# Side-chain replacements in an antibody Fv against a teleost Ig-like protein

The target is an Ig-like domain-containing protein from Teleostei.

Target sequence: MTPSICFLLCWLALPLQGLEIFNPEEVEYIRSNATATVGGSVTLGCGTVAPTIYIWGFTKPGTDNNVAVAHNYGLGPKVQAQFGSLGRIQLQENSSALVIEELQKDAAGMYTCQALFDTDEGARITFYFTRLEVEDN

Starting Fv, with heavy (HC) and light (LC) chains each numbered sequentially: VH: QVQLQQSGAELVRPGASVTLSCKASGYRFAGMYIHWVKQTPVHGLEWIGTIEPIIGMTAYNQKFKGKAILTAGKSSSTAYMELRSLTSEDSAVYYCTGRDRSNIYWGQGTLVTVSA VL: DVVMTQTPLSLPVSLGDQASISCRSSQSLLNKYGDTLLHWYLQKPGQSPNLLIYKVSNRASGVPDRFSGSGSGTDFTLKISRVEAEDLGVYFCSQDTYDPSTFGGGTKLEIK

All structures and effects on binding described here come from a model's predictions, and none is measured.

## HC p.Ile55Leu

Q: What follows from moving a side-chain branch in CDR-H2?

A: Computed binding goes up, and this design becomes the current lead. Both isomers rest against target Thr112 and Phe127, while HC Ile54 gains contact with target Leu19. Leucine's shape may suit this nonpolar patch better.

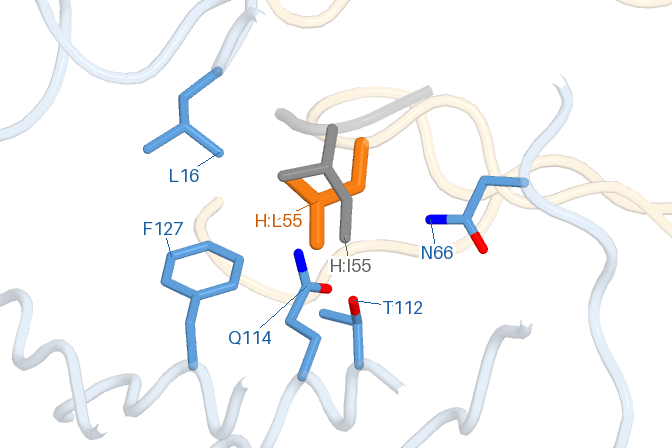
HC p.Ile55Leu near target Thr112 and Phe127, with the old side chain gray, the new one orange and target residues blue. Here and below, any dashes link polar atoms that lie close in one sampled model; the discussion ignores those that don't recur across predictions.

## HC p.Tyr33Asp

Q: How does a small acid compare with a ring in CDR-H1?

A: The replacement is predicted to be advantageous and joins Leu55 in the current lead. Tyrosine lies against target Ile55 and Tyr73; aspartate gives up the former but hydrogen-bonds to the latter. HC Arg101 also gains a backbone hydrogen bond with Tyr73, so polar anchoring plausibly outweighs the lost bulk.

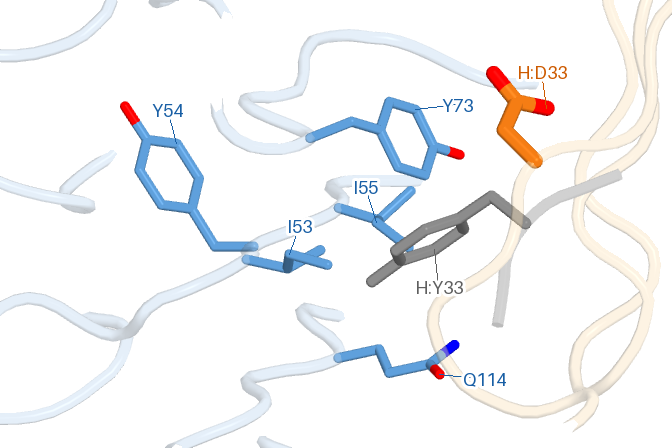
HC p.Tyr33Asp near target Ile55 and Tyr73.

## HC p.Arg28Lys

Q: What happens when CDR-H1 trades one basic residue for another?

A: Computed binding holds steady, and the current lead stays. Either side chain leans on target Ile21 and Phe22, presumably through the hydrocarbon stem they share.

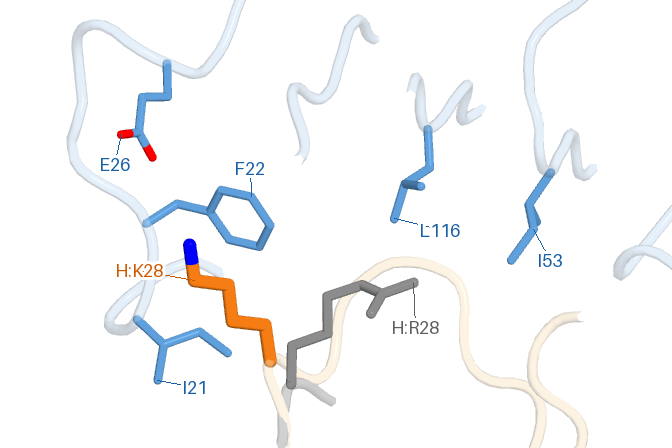
HC p.Arg28Lys near target Ile21 and Phe22.

## HC p.Arg101Lys

Q: And what does that exchange do in CDR-H3?

A: It is predicted to be tolerated, but is not carried forward. Lysine loses target Ile53 while preserving the Thr52 contact, the backbone bond with Tyr73 and the salt bridge with Asp118. Either positive group seems adequate.

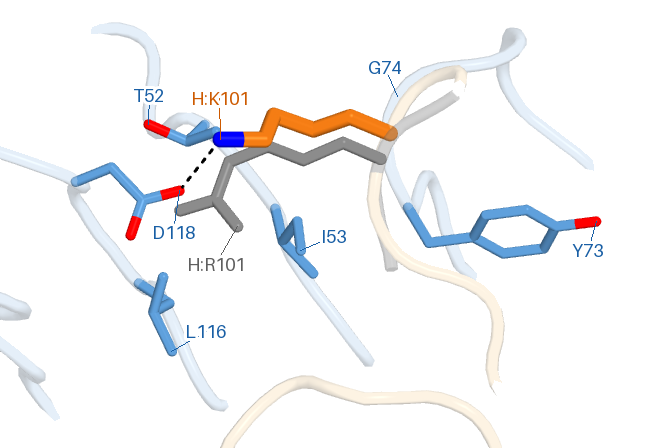
HC p.Arg101Lys near target Thr52, Tyr73 and Asp118.

## LC p.Lys32Tyr

Q: What does an aromatic residue do at this CDR-L1 position?

A: The design is much less likely to bind, by the model, so Lys32 stays. Lysine only grazes target Gln90, whereas tyrosine presses against it. HC contacts with target Leu16 and Ile21 fade, but do so in milder steps too, leaving the large drop unexplained.

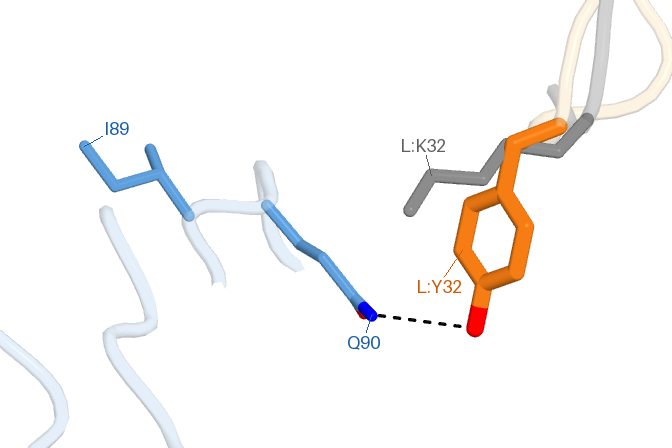
LC p.Lys32Tyr near target Ile89 and Gln90.

## HC p.Ile54Val

Q: What comes of trimming a methyl group from CDR-H2?

A: Predicted binding is about the same, and Ile54 remains. Valine still meets target Leu16 and Phe127, exchanging Gly18 for Leu19. Either branched, nonpolar residue apparently covers this patch.

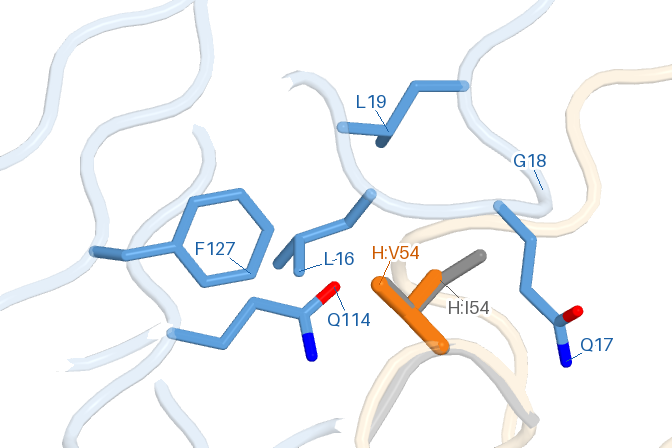
HC p.Ile54Val near target Leu16, Gly18, Leu19 and Phe127.

## HC p.Arg101Phe

Q: How does a hydrophobic ring fare in CDR-H3?

A: It is computed to be strongly unfavorable and is dropped. The pose shifts, and phenylalanine spreads onto target Leu116, Phe117 and Ala123, but arginine's salt bridge with Asp118 and backbone bond with Tyr73 disappear. The tolerated lysine keeps both, suggesting that they matter more than added nonpolar contact.

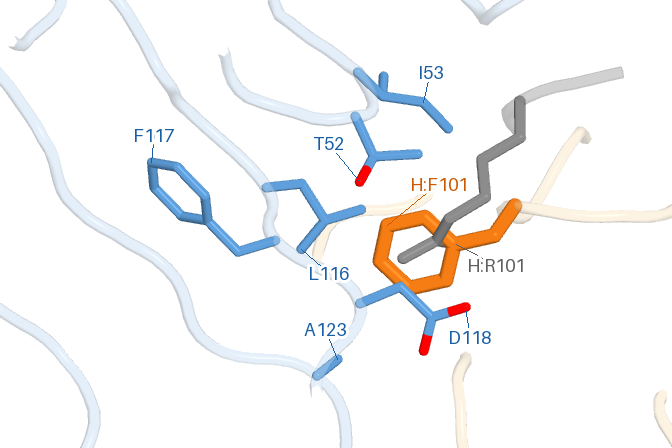
HC p.Arg101Phe near target Leu116, Phe117 and Asp118, with the old binder superimposed on the new pose.

## HC p.Tyr27Glu

Q: What is the effect of an acid at this CDR-H1 position?

A: Computed binding falls sharply, so Tyr27 is kept. Both residues merely brush target Ile21, but neighboring HC Arg28 loses its hold on Ile21 and Phe22. The ring may support the loop's shape.

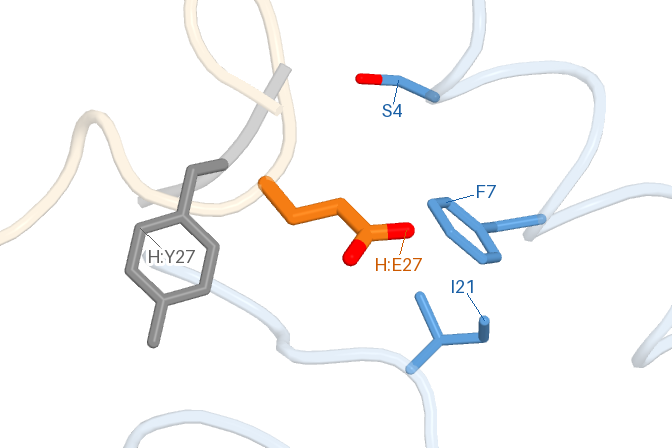
HC p.Tyr27Glu near target Ser4, Phe7 and Ile21, with the old binder superimposed on the new pose.

## HC p.Ala59Arg

Q: What happens when a small CDR-H2 residue becomes long and charged?

A: The replacement is predicted to be very damaging and is discarded. Alanine skims target Ala68, Gln80 and Gln82; arginine lies against Ala68 and Gln80 without forming a salt bridge. It may crowd the nearby backbone pairing of HC Thr58 with target Asn66 and Ala68.

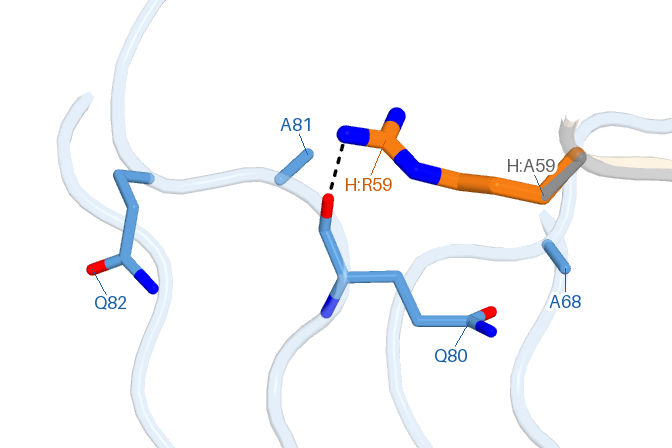
HC p.Ala59Arg near target Ala68, Gln80 and Gln82.

## LC p.Tyr33Leu

Q: How does leucine compare with tyrosine in CDR-L1?

A: By the model, binding becomes far less likely, and Tyr33 stays. Leucine retains contact with target Pro77 and Leu91 and adds Gln92 and Glu93. However, it has no hydroxyl to reproduce tyrosine's hydrogen bond to the Leu91 backbone, a probable reason for the drop.

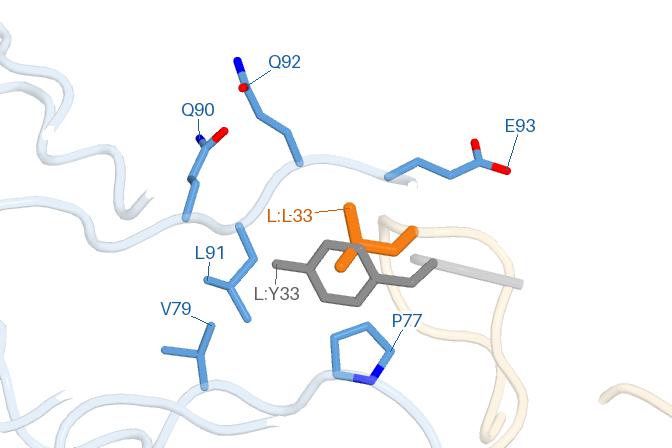
LC p.Tyr33Leu near target Pro77, Leu91, Gln92 and Glu93.

## HC p.Leu55Trp

Q: What does a much larger side chain do in CDR-H2?

A: Computed binding goes down, leaving the current lead unchanged. In that design, Leu55 touches target Leu16, Thr112 and Phe127, and its backbone hydrogen-bonds to Asn66. Tryptophan trades Leu16 for Phe129, while HC Ile54 loses target Leu16 and Gly18. The indole may be too bulky to fit comfortably.

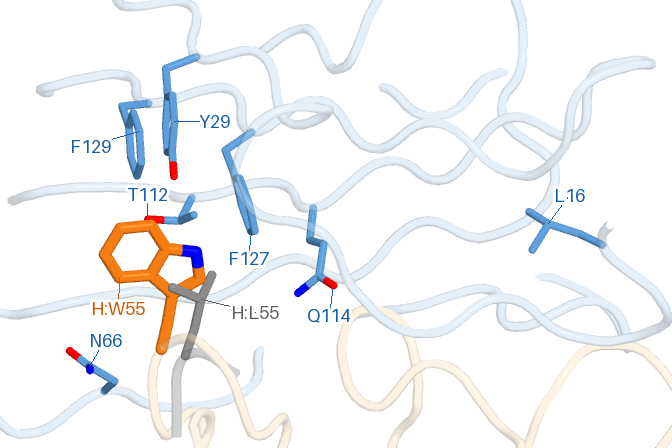
HC p.Leu55Trp near target Leu16, Thr112, Phe127 and Phe129.

## LC p.Asp35Gly

Q: What results from removing this CDR-L1 side chain?

A: The replacement is computed to be unfavorable, so Asp35 remains. Aspartate lightly touches target Leu75, Gly76 and Pro77, whereas glycine makes no lasting contact. Its flexibility might also loosen the loop carrying LC Tyr33.

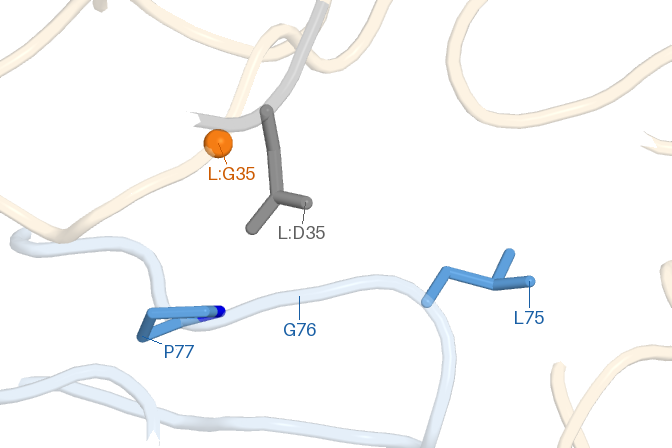
LC p.Asp35Gly near target Leu75, Gly76 and Pro77.

## HC p.Leu55Thr

Q: How does a short polar residue fare at this CDR-H2 position?

A: Predicted binding drops steeply, and Leu55 is retained. Threonine loses target Leu16 and Thr112 and only grazes Asn66, Gln114 and Phe127. HC Ile54 also comes away from the target, suggesting that threonine is too small and polar to seat the loop.

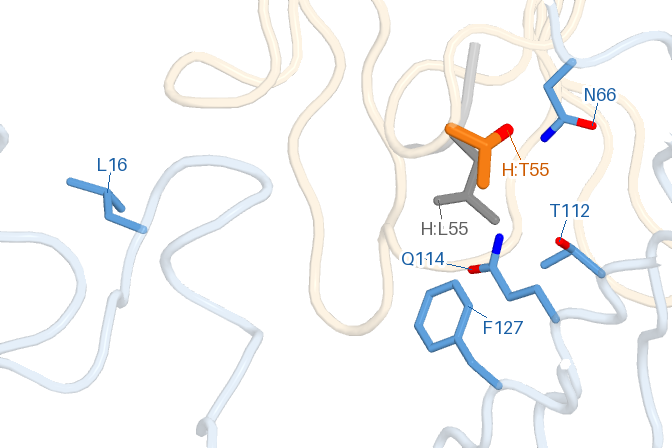
HC p.Leu55Thr near target Asn66, Gln114 and Phe127.

## LC p.Tyr54His

Q: What does a smaller ring do in the LC framework?

A: It is predicted to be neutral, and the current lead stands. Both rings rest on target Leu75, so tyrosine's particular size and hydroxyl seem dispensable here.

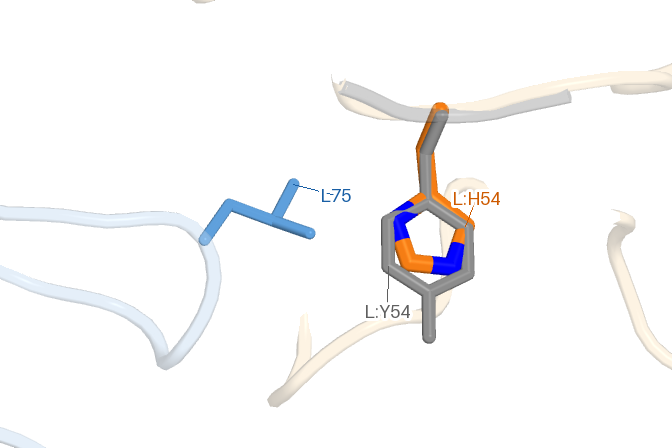
LC p.Tyr54His near target Leu75.

## HC p.Leu55His

Q: How does a polar ring compare with leucine in CDR-H2?

A: The model makes this design much less likely to bind, and it is set aside. Histidine preserves the Asn66 backbone bond and the Phe127 contact but loses target Leu16 and Thr112. With threonine faring similarly and tryptophan suffering less, the site appears to prefer a hydrophobic residue that reaches Thr112.

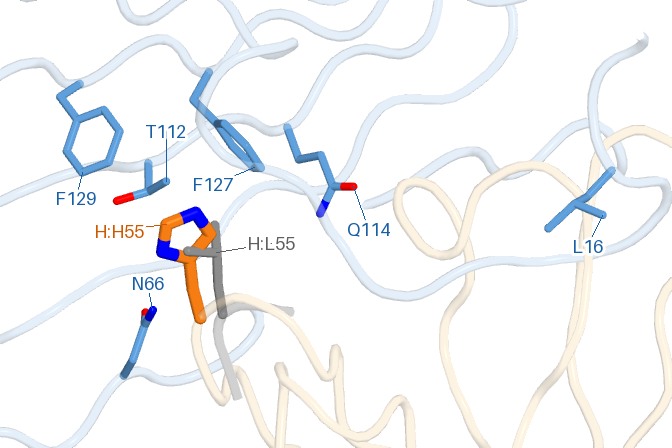
HC p.Leu55His near target Leu16, Asn66, Thr112 and Phe127.

## HC p.Ser102Arg

Q: What does an extra positive charge do in CDR-H3?

A: Computed binding is essentially unchanged, so Ser102 stays. Serine brushes target Leu75, and arginine only skims Gly74 and Leu75, apparently finding no partner for its charge.

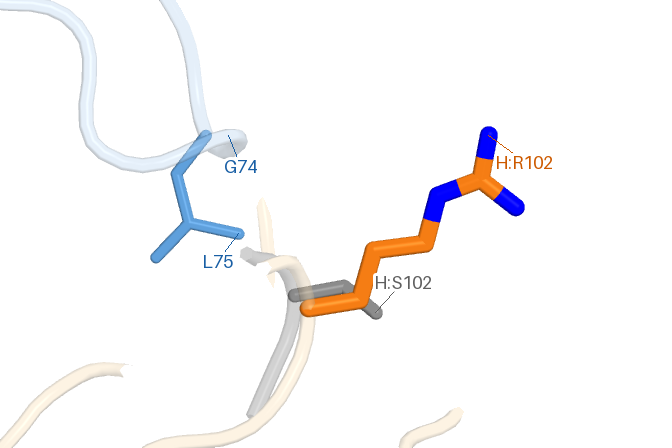
HC p.Ser102Arg near target Gly74 and Leu75.

## The resulting design

The best design carries HC p.Ile55Leu and HC p.Tyr33Asp. By the model, it is far more likely to bind than the starting Fv, and its interface is predicted with confidence.

Final sequence: VH: QVQLQQSGAELVRPGASVTLSCKASGYRFAGMDIHWVKQTPVHGLEWIGTIEPILGMTAYNQKFKGKAILTAGKSSSTAYMELRSLTSEDSAVYYCTGRDRSNIYWGQGTLVTVSA VL: DVVMTQTPLSLPVSLGDQASISCRSSQSLLNKYGDTLLHWYLQKPGQSPNLLIYKVSNRASGVPDRFSGSGSGTDFTLKISRVEAEDLGVYFCSQDTYDPSTFGGGTKLEIK

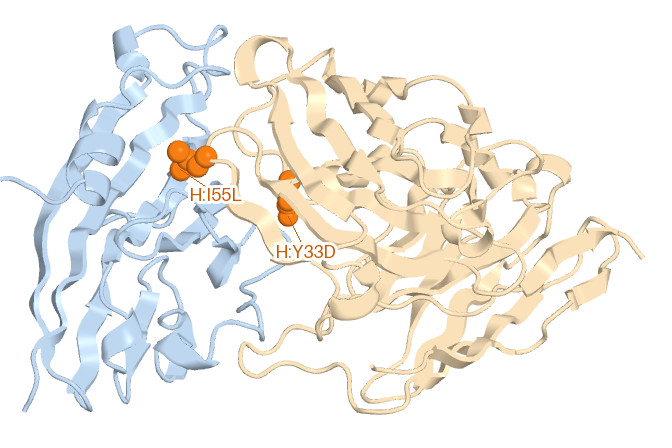
The final complex, with the target pale blue, the binder pale orange and the side chains that differ from the start as orange spheres.

## What the predictions favor

Against target Leu16, Thr112 and Phe127, the predictions favor medium-sized aliphatic residues: leucine at HC 55, and isoleucine or valine at HC 54. They also favor aspartate at HC 33 for target Tyr73, arginine or lysine at HC 101 for Asp118, and tyrosine at LC 33 for the Leu91 backbone. Either basic residue at HC 28 serves target Ile21 and Phe22, and either tested ring at LC 54 serves Leu75.

Other modelled anchors go untested, including HC Met57 against target Ile55 and Trp56, the HC Thr58 backbone pairing, and the salt bridge from LC Asp99 to target Lys78.

The predictions argue against polar or oversized residues at HC 55, and against trading a hydrogen bond or salt bridge for broader nonpolar contact. They also favor keeping HC Tyr27, HC Ala59, LC Lys32 and LC Asp35: each touches the target only lightly, yet the replacement tried at each lowers computed binding.